A phenylalanine on a loop, beside a patch of β-strand rich in valine and alanine, is the most distinctive residue of this site. The target is the mitochondrial 10 kDa heat shock protein, the co-chaperonin of Hsp60, and the binder is a nanobody.

Target sequence: MQQLAFRKFLPLFDRVLVERFTAETVTKGGIMLPEKSQGKVLQATVVAVGPGSVNQKGHVLPVSVKVGEKVLLPEYGGTKVVLDDKDYFLFRDGDILGKYVE

Starting nanobody: EVQLVESGGGVVQPGGSLRLSCAASGFTLSDSIMYWYRQAAGIERELIASIYTNGSANYVKSVKGRFTISRDNSENTMYLQMNSLRAEDTGLYYCAKRELEEFPDGAVLIGSYRYWGQGTLVTVSS

Predicted structure:
């Protein structure tokens, strides 16, 4: 039984921490397809959020997404954050392209 | 004390189904991000599925469409329904939890560590 405990991460301002769910490709017959042959996954799930940005009048503008929502990311940008040997990505709320709704 | 106990593993033929359970104690399961991992012999433990506090689920491509995470909050138990099983699904299956802290202003802090269960063995063989 394994426990890994070290640090906590709180996004500041309008930053949003996301987790990309990367799929491993396994072909029948043991041949691995290159990852790029599956297309780049720009979908991610929100795992932590900041309180929002503060405008010039001091009002807090909340982020547009919540933990658990699925979002579409820009093709590049964002900052990688490593927590417990897993990659997460930090984006500004305004740089996220959209969220998937039912 | 946080505890996670996996069960429901067994031997099944290719194409068969199994339902795994992850019984949680010491915390409210729906307040955490929960995960399923698996480990085949000689391979590092791999993430296969996640369920977030709002019920949203993510799956790796190799199991998407075949596996389904669900939970029963009254039993504080998470499930993994595994259909159309293949030989490559053989392995030791673990559940795991991650800490979240919500603040009144809407901010959500994420912790780095996870709690793990002991695993339940799934063998897919003809």
């Amino acid at each position: 039984m394994q426990q890994l405990a070290f640090r906590k991460f709180l996004p500041l301002f309008d930053r949003v921490l996301v987790e990309r769910f990367t799929a491993e490709t396994v072909t029948k017959g043991g041949i691995m397809l290159p990852e790029k042959s599956q297309g780049k996954v720009l979908q991610a799930t929100v795992v932590a959020v900041g309180p929002g940005s503060v405008n010039q009048k001091g009002h807090v503008l909340p982020v547009s997404v919540k933990v658990g929502e699925k979002v579409l990311l820009p093709e590049y940008g964002g900052t990688k954050v490593v927590l417990d040997d897993k990659d997460y990505f930090l984006f500004r709320d305004g740089d996220i392209l959209g969220k998937y709704v039912e | 004390e946080v505890q996670l106990v996996e069960s429901g593993g067994g031997v099944v033929q290719p194409g068969g189904s199994l339902r795994l359970s992850c019984a949680a104690s010491g915390f409210t399961l729906s307040d955490s991000i929960m995960y399923w991992y698996r480990q085949a012999a000689g391979i590092e433990r791999e993430l296969i599925a996640s369920i977030y506090t709002n019920g949203s689920a993510n799956y790796v491509k190799s199991v998407k469409g075949r596996f389904t995470i669900s939970r029963d909050n009254s039993e504080n138990t998470m499930y993994l329904q595994m259909n159309s099983l293949r030989a490559e699904d053989t392995g030791l299956y673990y559940c795991a939890k991650r800490e979240l802290e919500e603040f009144p202003d809407g901010a959500v802090l994420i912790g780095s560590y996870r709690y793990w269960g002991q695993g339940t063995l799934v063998t897919v063989s003809s």

All structures and binding effects here are predictions from computer-built interfaces, with nothing measured. Numbering runs sequentially along each chain, without an antibody scheme.

In the starting design, our first lead, that phenylalanine (target Phe21) meets the nanobody's CDR2 and nearby framework. CDR2 also reaches target Glu19, Thr45 and Gly68, while CDR3 makes backbone hydrogen bonds with target Arg7, Phe9 and Val49. Every mutation is in the nanobody, and each design is built on the current lead and compared with it.

The first design combines Ala107Val and Ile110Thr in CDR3 and is predicted to bind far more weakly. In the lead, Ala107 rests on target Gly50 and Pro51, while Ile110 covers target Val47 and Ala48 and pairs its backbone with target Phe9. The variant has no reliable pose. Threonine would put a hydroxyl on a nonpolar patch, a plausible cost, but the valine may contribute too.

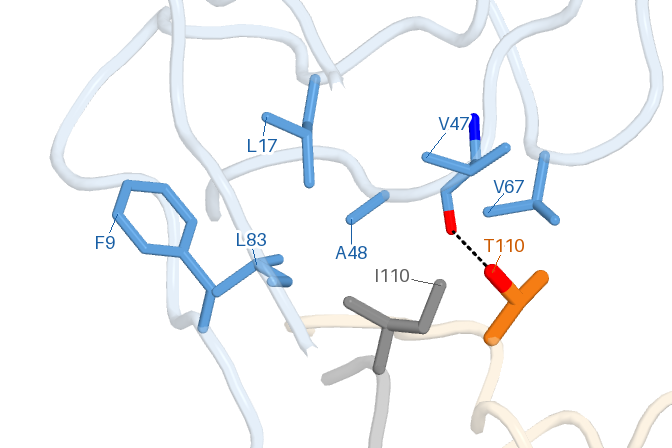
Ile110Thr near target Phe9, Val47 and Ala48, with the old side chain gray, the new one orange and target residues blue. In every panel, a dashed line is a polar contact in that particular model; a bond that most other predictions lack is treated as absent in the text.

Pairing Asn58Gly in CDR2 with Val108Tyr in CDR3 gives much weaker predicted binding. Asn58 lies against target Phe21 and hydrogen-bonds to target Thr45 and Lys70, and Val108 sits on target Val49 and Val67. Glycine removes a side chain and tyrosine adds considerable bulk. Either could explain why no convincing complex emerges.

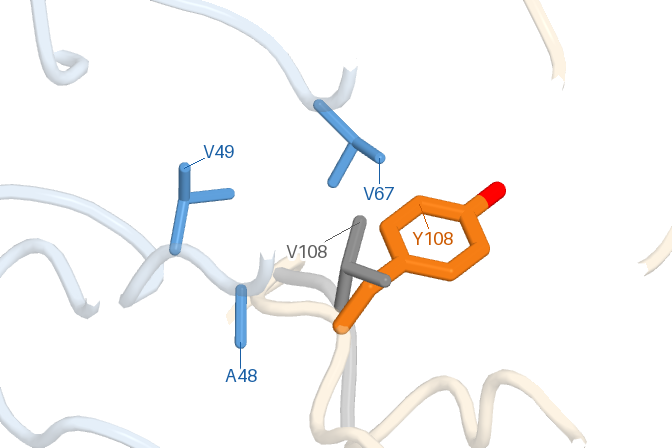
Val108Tyr, overlaid on the lead's pose, beside target Ala48, Val49 and Val67.

With Leu100Arg alone, the nanobody is predicted to bind far more weakly. This CDR3 leucine only grazes target Val47 and Val67, so lost contacts hardly explain the drop. The arginine variant cannot be placed with confidence; perhaps a charge is costly so near those valines.

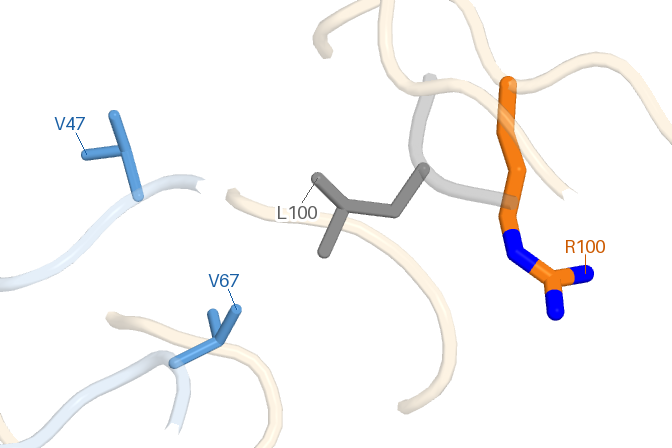
Leu100Arg on the lead's pose, with target Val47 and Val67.

Arg98Lys, also in CDR3, is predicted to make this lead bind much more weakly. Arg98 hydrogen-bonds to target Tyr88, and the variant yields no dependable structure. Lysine keeps the charge but has less reach and fewer hydrogen-bonding options, which may matter in this particular arrangement.

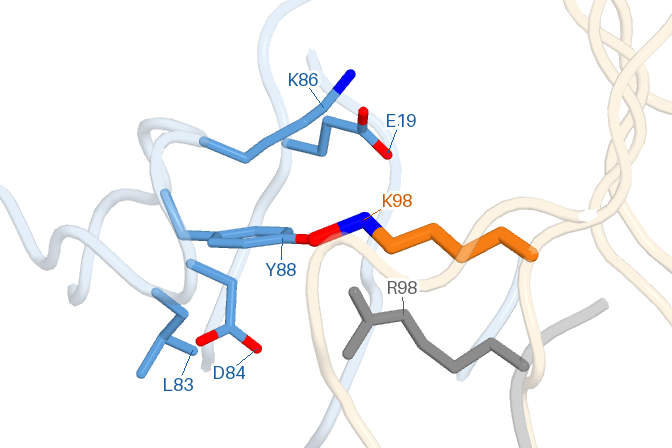
Arg98Lys with target Leu83, Asp84 and Tyr88.

Predicted binding is far weaker with Tyr52Ala in CDR2. The tyrosine lays its ring over target Thr45, Val47 and Gly68 and hydrogen-bonds to target Glu19. A methyl group can replace neither ring nor hydroxyl, which probably accounts for the lack of a well-defined pose.

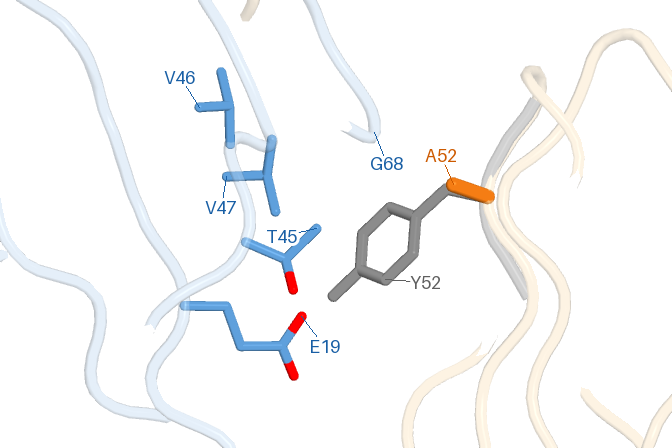
Tyr52Ala on the lead's pose, facing target Glu19, Thr45, Val47 and Gly68.

The Val108Leu design is expected to bind much more weakly. Besides touching target Val49 and Val67, Val108 makes a backbone hydrogen bond with that same Val49. The leucine's placement is uncertain, but hydrophobicity alone seems insufficient. A compact, β-branched side chain probably suits both the space and the extended backbone better.

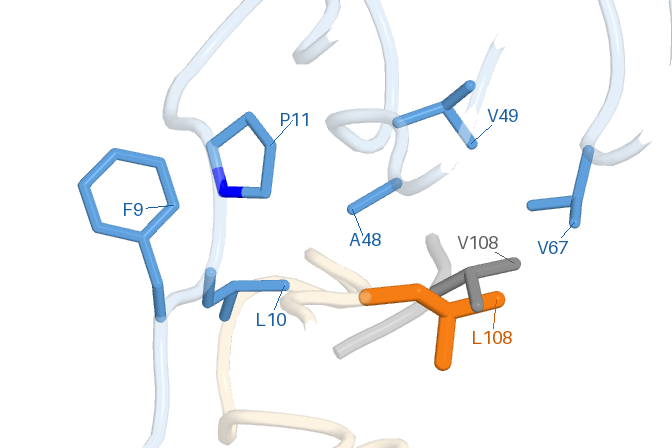
Val108Leu on the lead's pose, among target Leu10, Pro11, Val49 and Val67.

Val108Leu together with Tyr113Val is likewise predicted to bind far more weakly. Tyr113, in CDR3, only brushes target Leu4, Phe6 and Asp84. Shrinking it does not restore a credible complex, and since the leucine is damaging alone, we learn little about nanobody position 113.

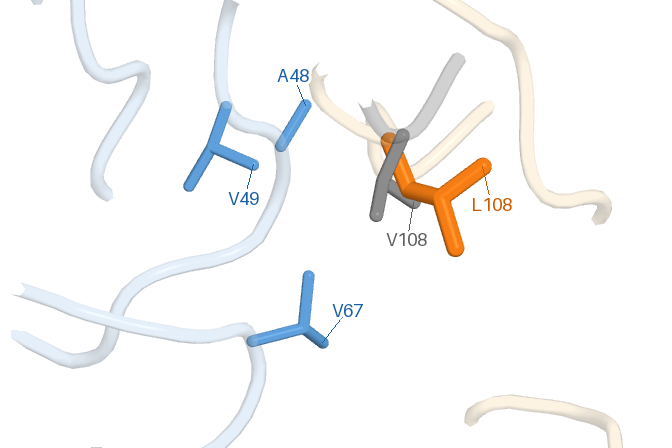
Val108Leu from the double mutant, on the lead's pose near target Ala48, Val49 and Val67.

Next come Asp105Ile and Ala107Trp, and the computed binding is much weaker. Both CDR3 residues face target Pro51, Asp105 at the fringe and Ala107 more closely, with target Gly50 alongside. No trustworthy pose results. Tryptophan may crowd this turn, or replacing aspartate may reshape CDR3. The starting design remains the lead.

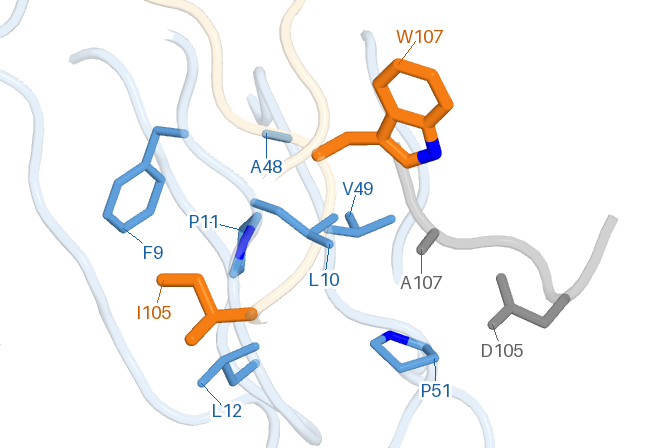
Ala107Trp and Asp105Ile on the lead's pose, near target Leu10, Val49 and Pro51.

A design carrying Ser56Asn in CDR2 and Leu109Ala in CDR3 is predicted to bind far more tightly and becomes the current lead. Asn56 keeps the serine's hydrogen bond to the backbone of target Gly68. Ala109 still touches target Lys8 and Leu10 but gives up the leucine's contact with target Phe9.

The gains appear elsewhere: nanobody Tyr35 meets target Glu19, nanobody Arg98 hydrogen-bonds to the backbone of target Leu83, and nanobody Glu101 settles against target Lys8. The smaller alanine may let the whole binder seat better, though neither mutation is tested alone.

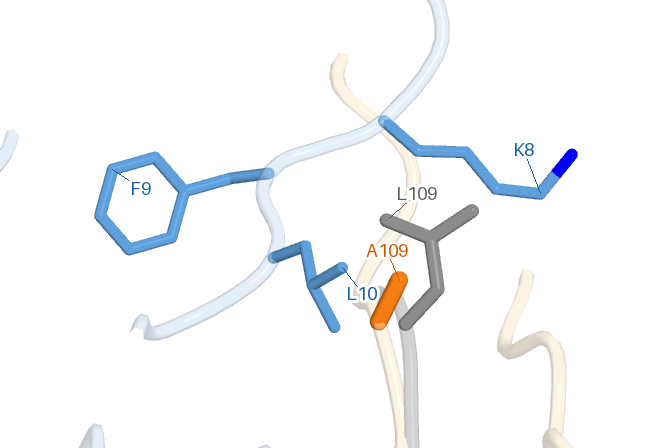
Leu109Ala beside target Lys8, Phe9 and Leu10.

On this new background, Arg98Lys gives tighter predicted binding and is carried forward. In the lead, Arg98 has a salt bridge with target Asp84 and hydrogen bonds to target Tyr88 and the Leu83 backbone. Lys98 trades these for a salt bridge with target Asp85. Nanobody Arg114 also gains a salt bridge to that aspartate and a hydrogen bond to target Tyr88.

The same mutation was strongly unfavorable earlier, so its value depends on context, perhaps on whether the two basic residues can regroup around the target's acidic loop.

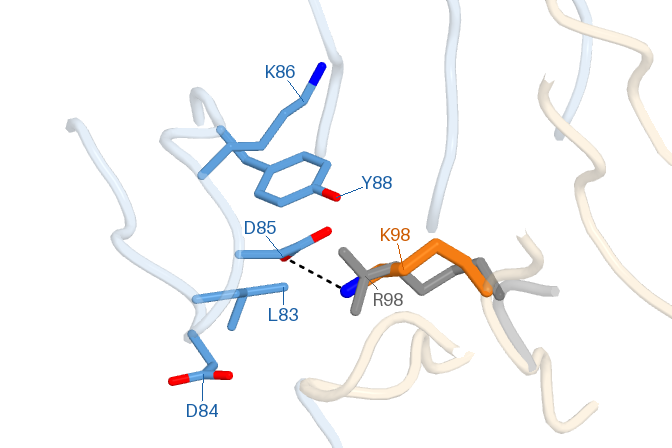
Arg98Lys alongside target Asp84, Asp85 and Tyr88.

Tyr52Phe with Phe103Leu is predicted to bind more weakly than the current lead. Phe52 still covers target Thr45 and Gly68 and now touches target Val47, but it cannot hydrogen-bond to target Glu19, which also loses contact with nanobody Tyr35. In CDR3, Leu103 touches target Leu10 as the phenylalanine did, while Lys98 loses its bridge to target Asp85. The missing hydroxyl is a reasonable suspect, but its effect is not isolated.

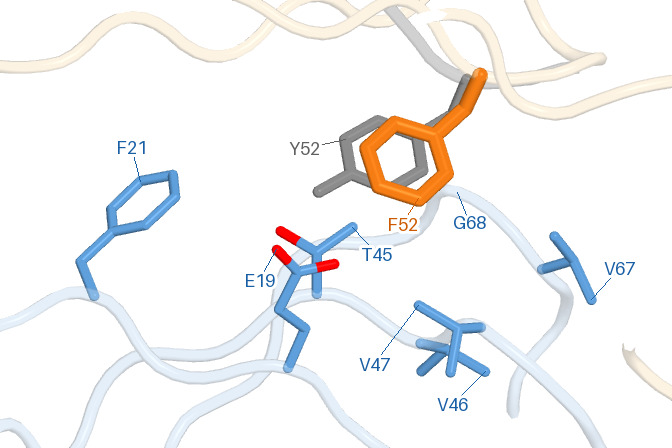
Tyr52Phe among target Glu19, Thr45, Val47 and Gly68.

Much weaker binding is predicted for Phe103Pro plus Arg114Glu, both in CDR3. The variant has no settled pose, but glutamate would put a negative charge where Arg114 pairs with target Asp85 and bonds to target Tyr88. That could outweigh any attraction to nearby target Lys86. Proline, meanwhile, removes the ring lying on target Leu10 and constrains the loop.

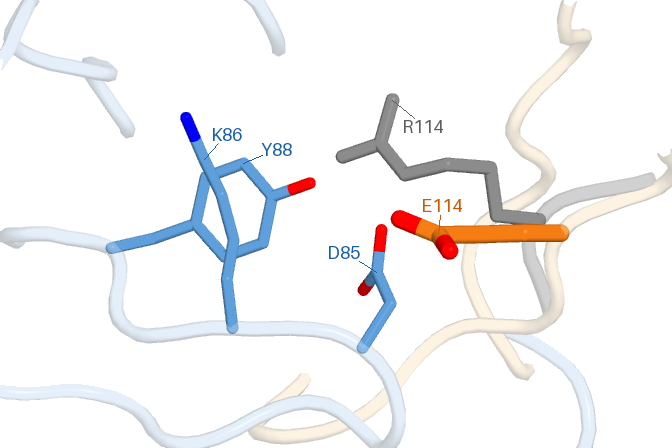
Arg114Glu on the lead's pose, with target Asp85, Lys86 and Tyr88.

The single mutant Asn58Met is expected to bind far more weakly. Methionine keeps the contact with target Phe21 but loses the hydrogen bond to target Thr45. Across the interface, nanobody Lys98 and Arg114 both lose packing against target Asp85, and the lysine's salt bridge goes too. This suggests the short amide helps position the whole binder.

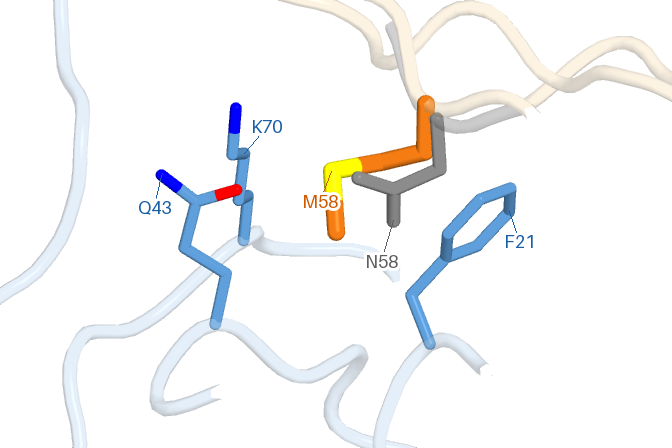
Asn58Met near target Phe21, Gln43 and Lys70, with the lead laid onto the variant's pose.

Gly111Val in CDR3 makes predicted binding much weaker. Glycine lightly touches target Arg7, Lys8 and Leu83, whereas valine skims target Ala5, Phe6 and Arg7. Nanobody Glu99 loses its salt bridge with target Lys8, and nanobody Lys98 its packing on target Asp85. New contacts from nanobody Tyr52 and Leu100 to target Val47 and Val67, respectively, do not compensate. Glycine probably permits a loop shape that valine resists.

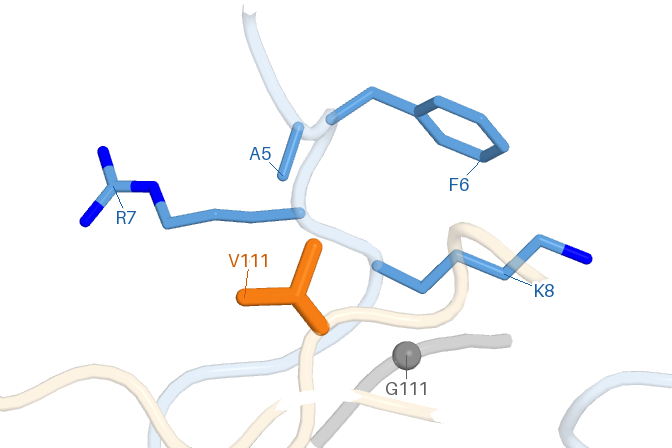
Gly111Val beside target Ala5, Phe6, Arg7 and Lys8.

With Glu101Trp and Ala107Tyr in CDR3, the design is predicted to bind more weakly. Tyr107 keeps the contacts with target Gly50 and Pro51 and adds target Leu10 and Val49, so a large ring can fit here. Trp101 still lies against target Lys8 but forfeits the salt bridge, and nanobody Lys98 leaves target Asp85 for target Tyr88. The added contacts may simply not repay two lost charge pairs.

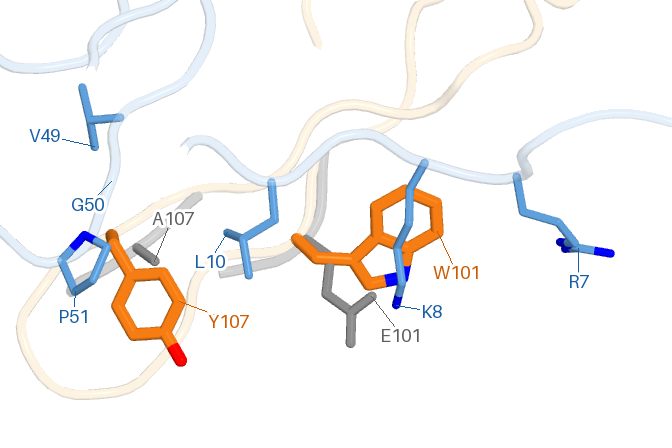
Ala107Tyr and Glu101Trp with target Lys8, Leu10, Val49 and Pro51.

Combining Tyr52Phe with Glu99Asp leads to far weaker computed binding. The first removes the hydroxyl that bonds to target Glu19, and the second shortens a CDR3 side chain that pairs with target Lys8. Aspartate may fall short of its partner, but without a reliable structure or single mutants this remains a guess.

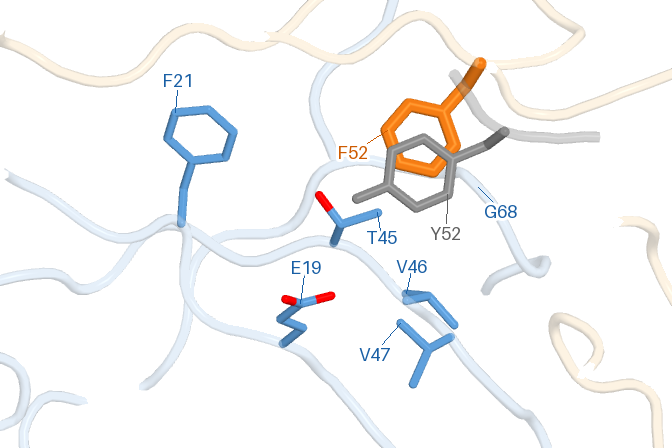
Tyr52Phe near target Glu19, Phe21, Thr45 and Gly68.

Asn56Tyr on its own is predicted to bind much more weakly. Serine and asparagine at this CDR2 position both hydrogen-bond to the backbone of target Gly68, whereas the tyrosine variant finds no clear binding mode. So close an approach to the target's main chain probably calls for a small polar group.

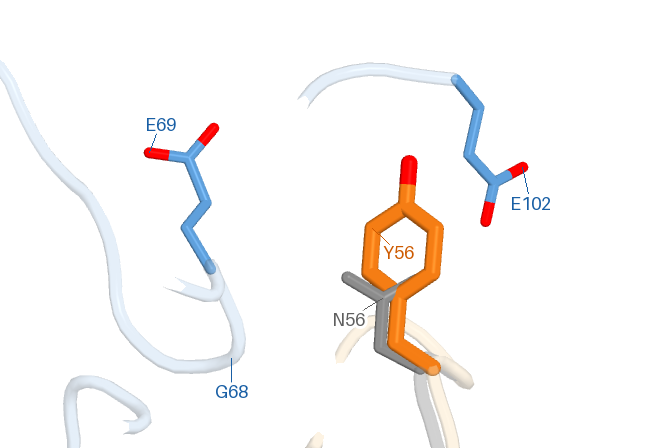
Asn56Tyr on the lead's pose, next to target Gly68 and Glu69.

For Tyr52Phe with Asn58Arg, the prediction is far weaker binding. These CDR2 mutations replace the groups that hydrogen-bond to target Glu19 and Thr45, and arginine would bring a long cation near target Lys70. The modelled complex is too uncertain to show which matters more.

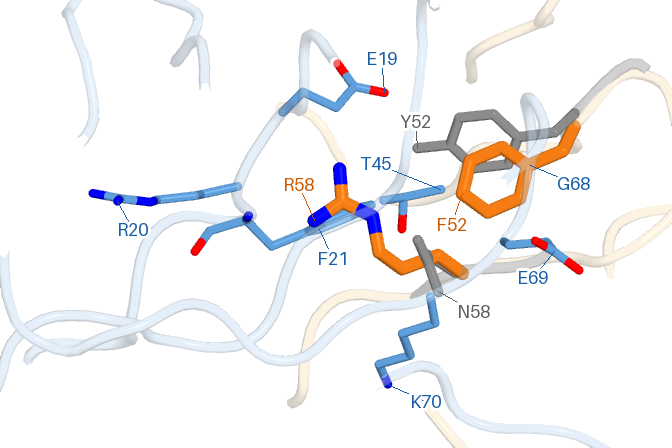
Tyr52Phe and Asn58Arg on the lead's pose, with target Glu19, Phe21, Thr45 and Lys70.

The best design of the series carries Ser56Asn, Arg98Lys and Leu109Ala. It has a confidently modelled interface and is predicted to bind far more tightly than the starting nanobody.

Its sequence: EVQLVESGGGVVQPGGSLRLSCAASGFTLSDSIMYWYRQAAGIERELIASIYTNGNANYVKSVKGRFTISRDNSENTMYLQMNSLRAEDTGLYYCAKKELEEFPDGAVAIGSYRYWGQGTLVTVSS

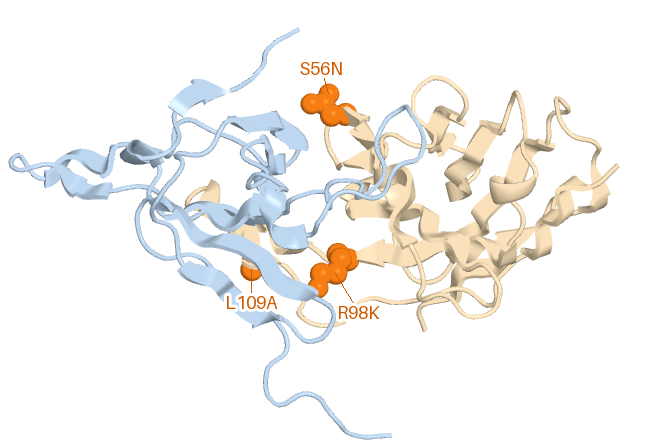
The whole final complex, with the target pale blue, the nanobody pale orange and side chains that differ from the start as orange spheres.

In CDR2, the predictions favor hydrogen bonding combined with close packing: Tyr52 at target Glu19, a small polar residue such as Asn56 at target Gly68, and Asn58 between target Thr45 and Phe21. Framework Leu47 and Val60 supply further nonpolar cover for that phenylalanine.

In CDR3, they favor a compact stretch whose backbone pairs with target Arg7, Phe9 and Val49. Nanobody Val108 and Ile110 cover the nonpolar strand surface, with the small Ala109 and Gly111 beside them. Complementary charges flank this stretch, with nanobody Glu99 and Glu101 at target Lys8, and nanobody Lys98 and Arg114 at target Asp85.

They argue against enlarging nanobody residues 108 or 111, putting arginine at 100, an aromatic ring at 56 or methionine at 58, and stripping the ring from 52. Designs that remove a partner charge also fare worse, though those all carry a second mutation. Lysine at nanobody position 98 is favored only with Asn56 and Ala109 in place, so even a conservative swap is worth reassessing when the rest of the interface changes.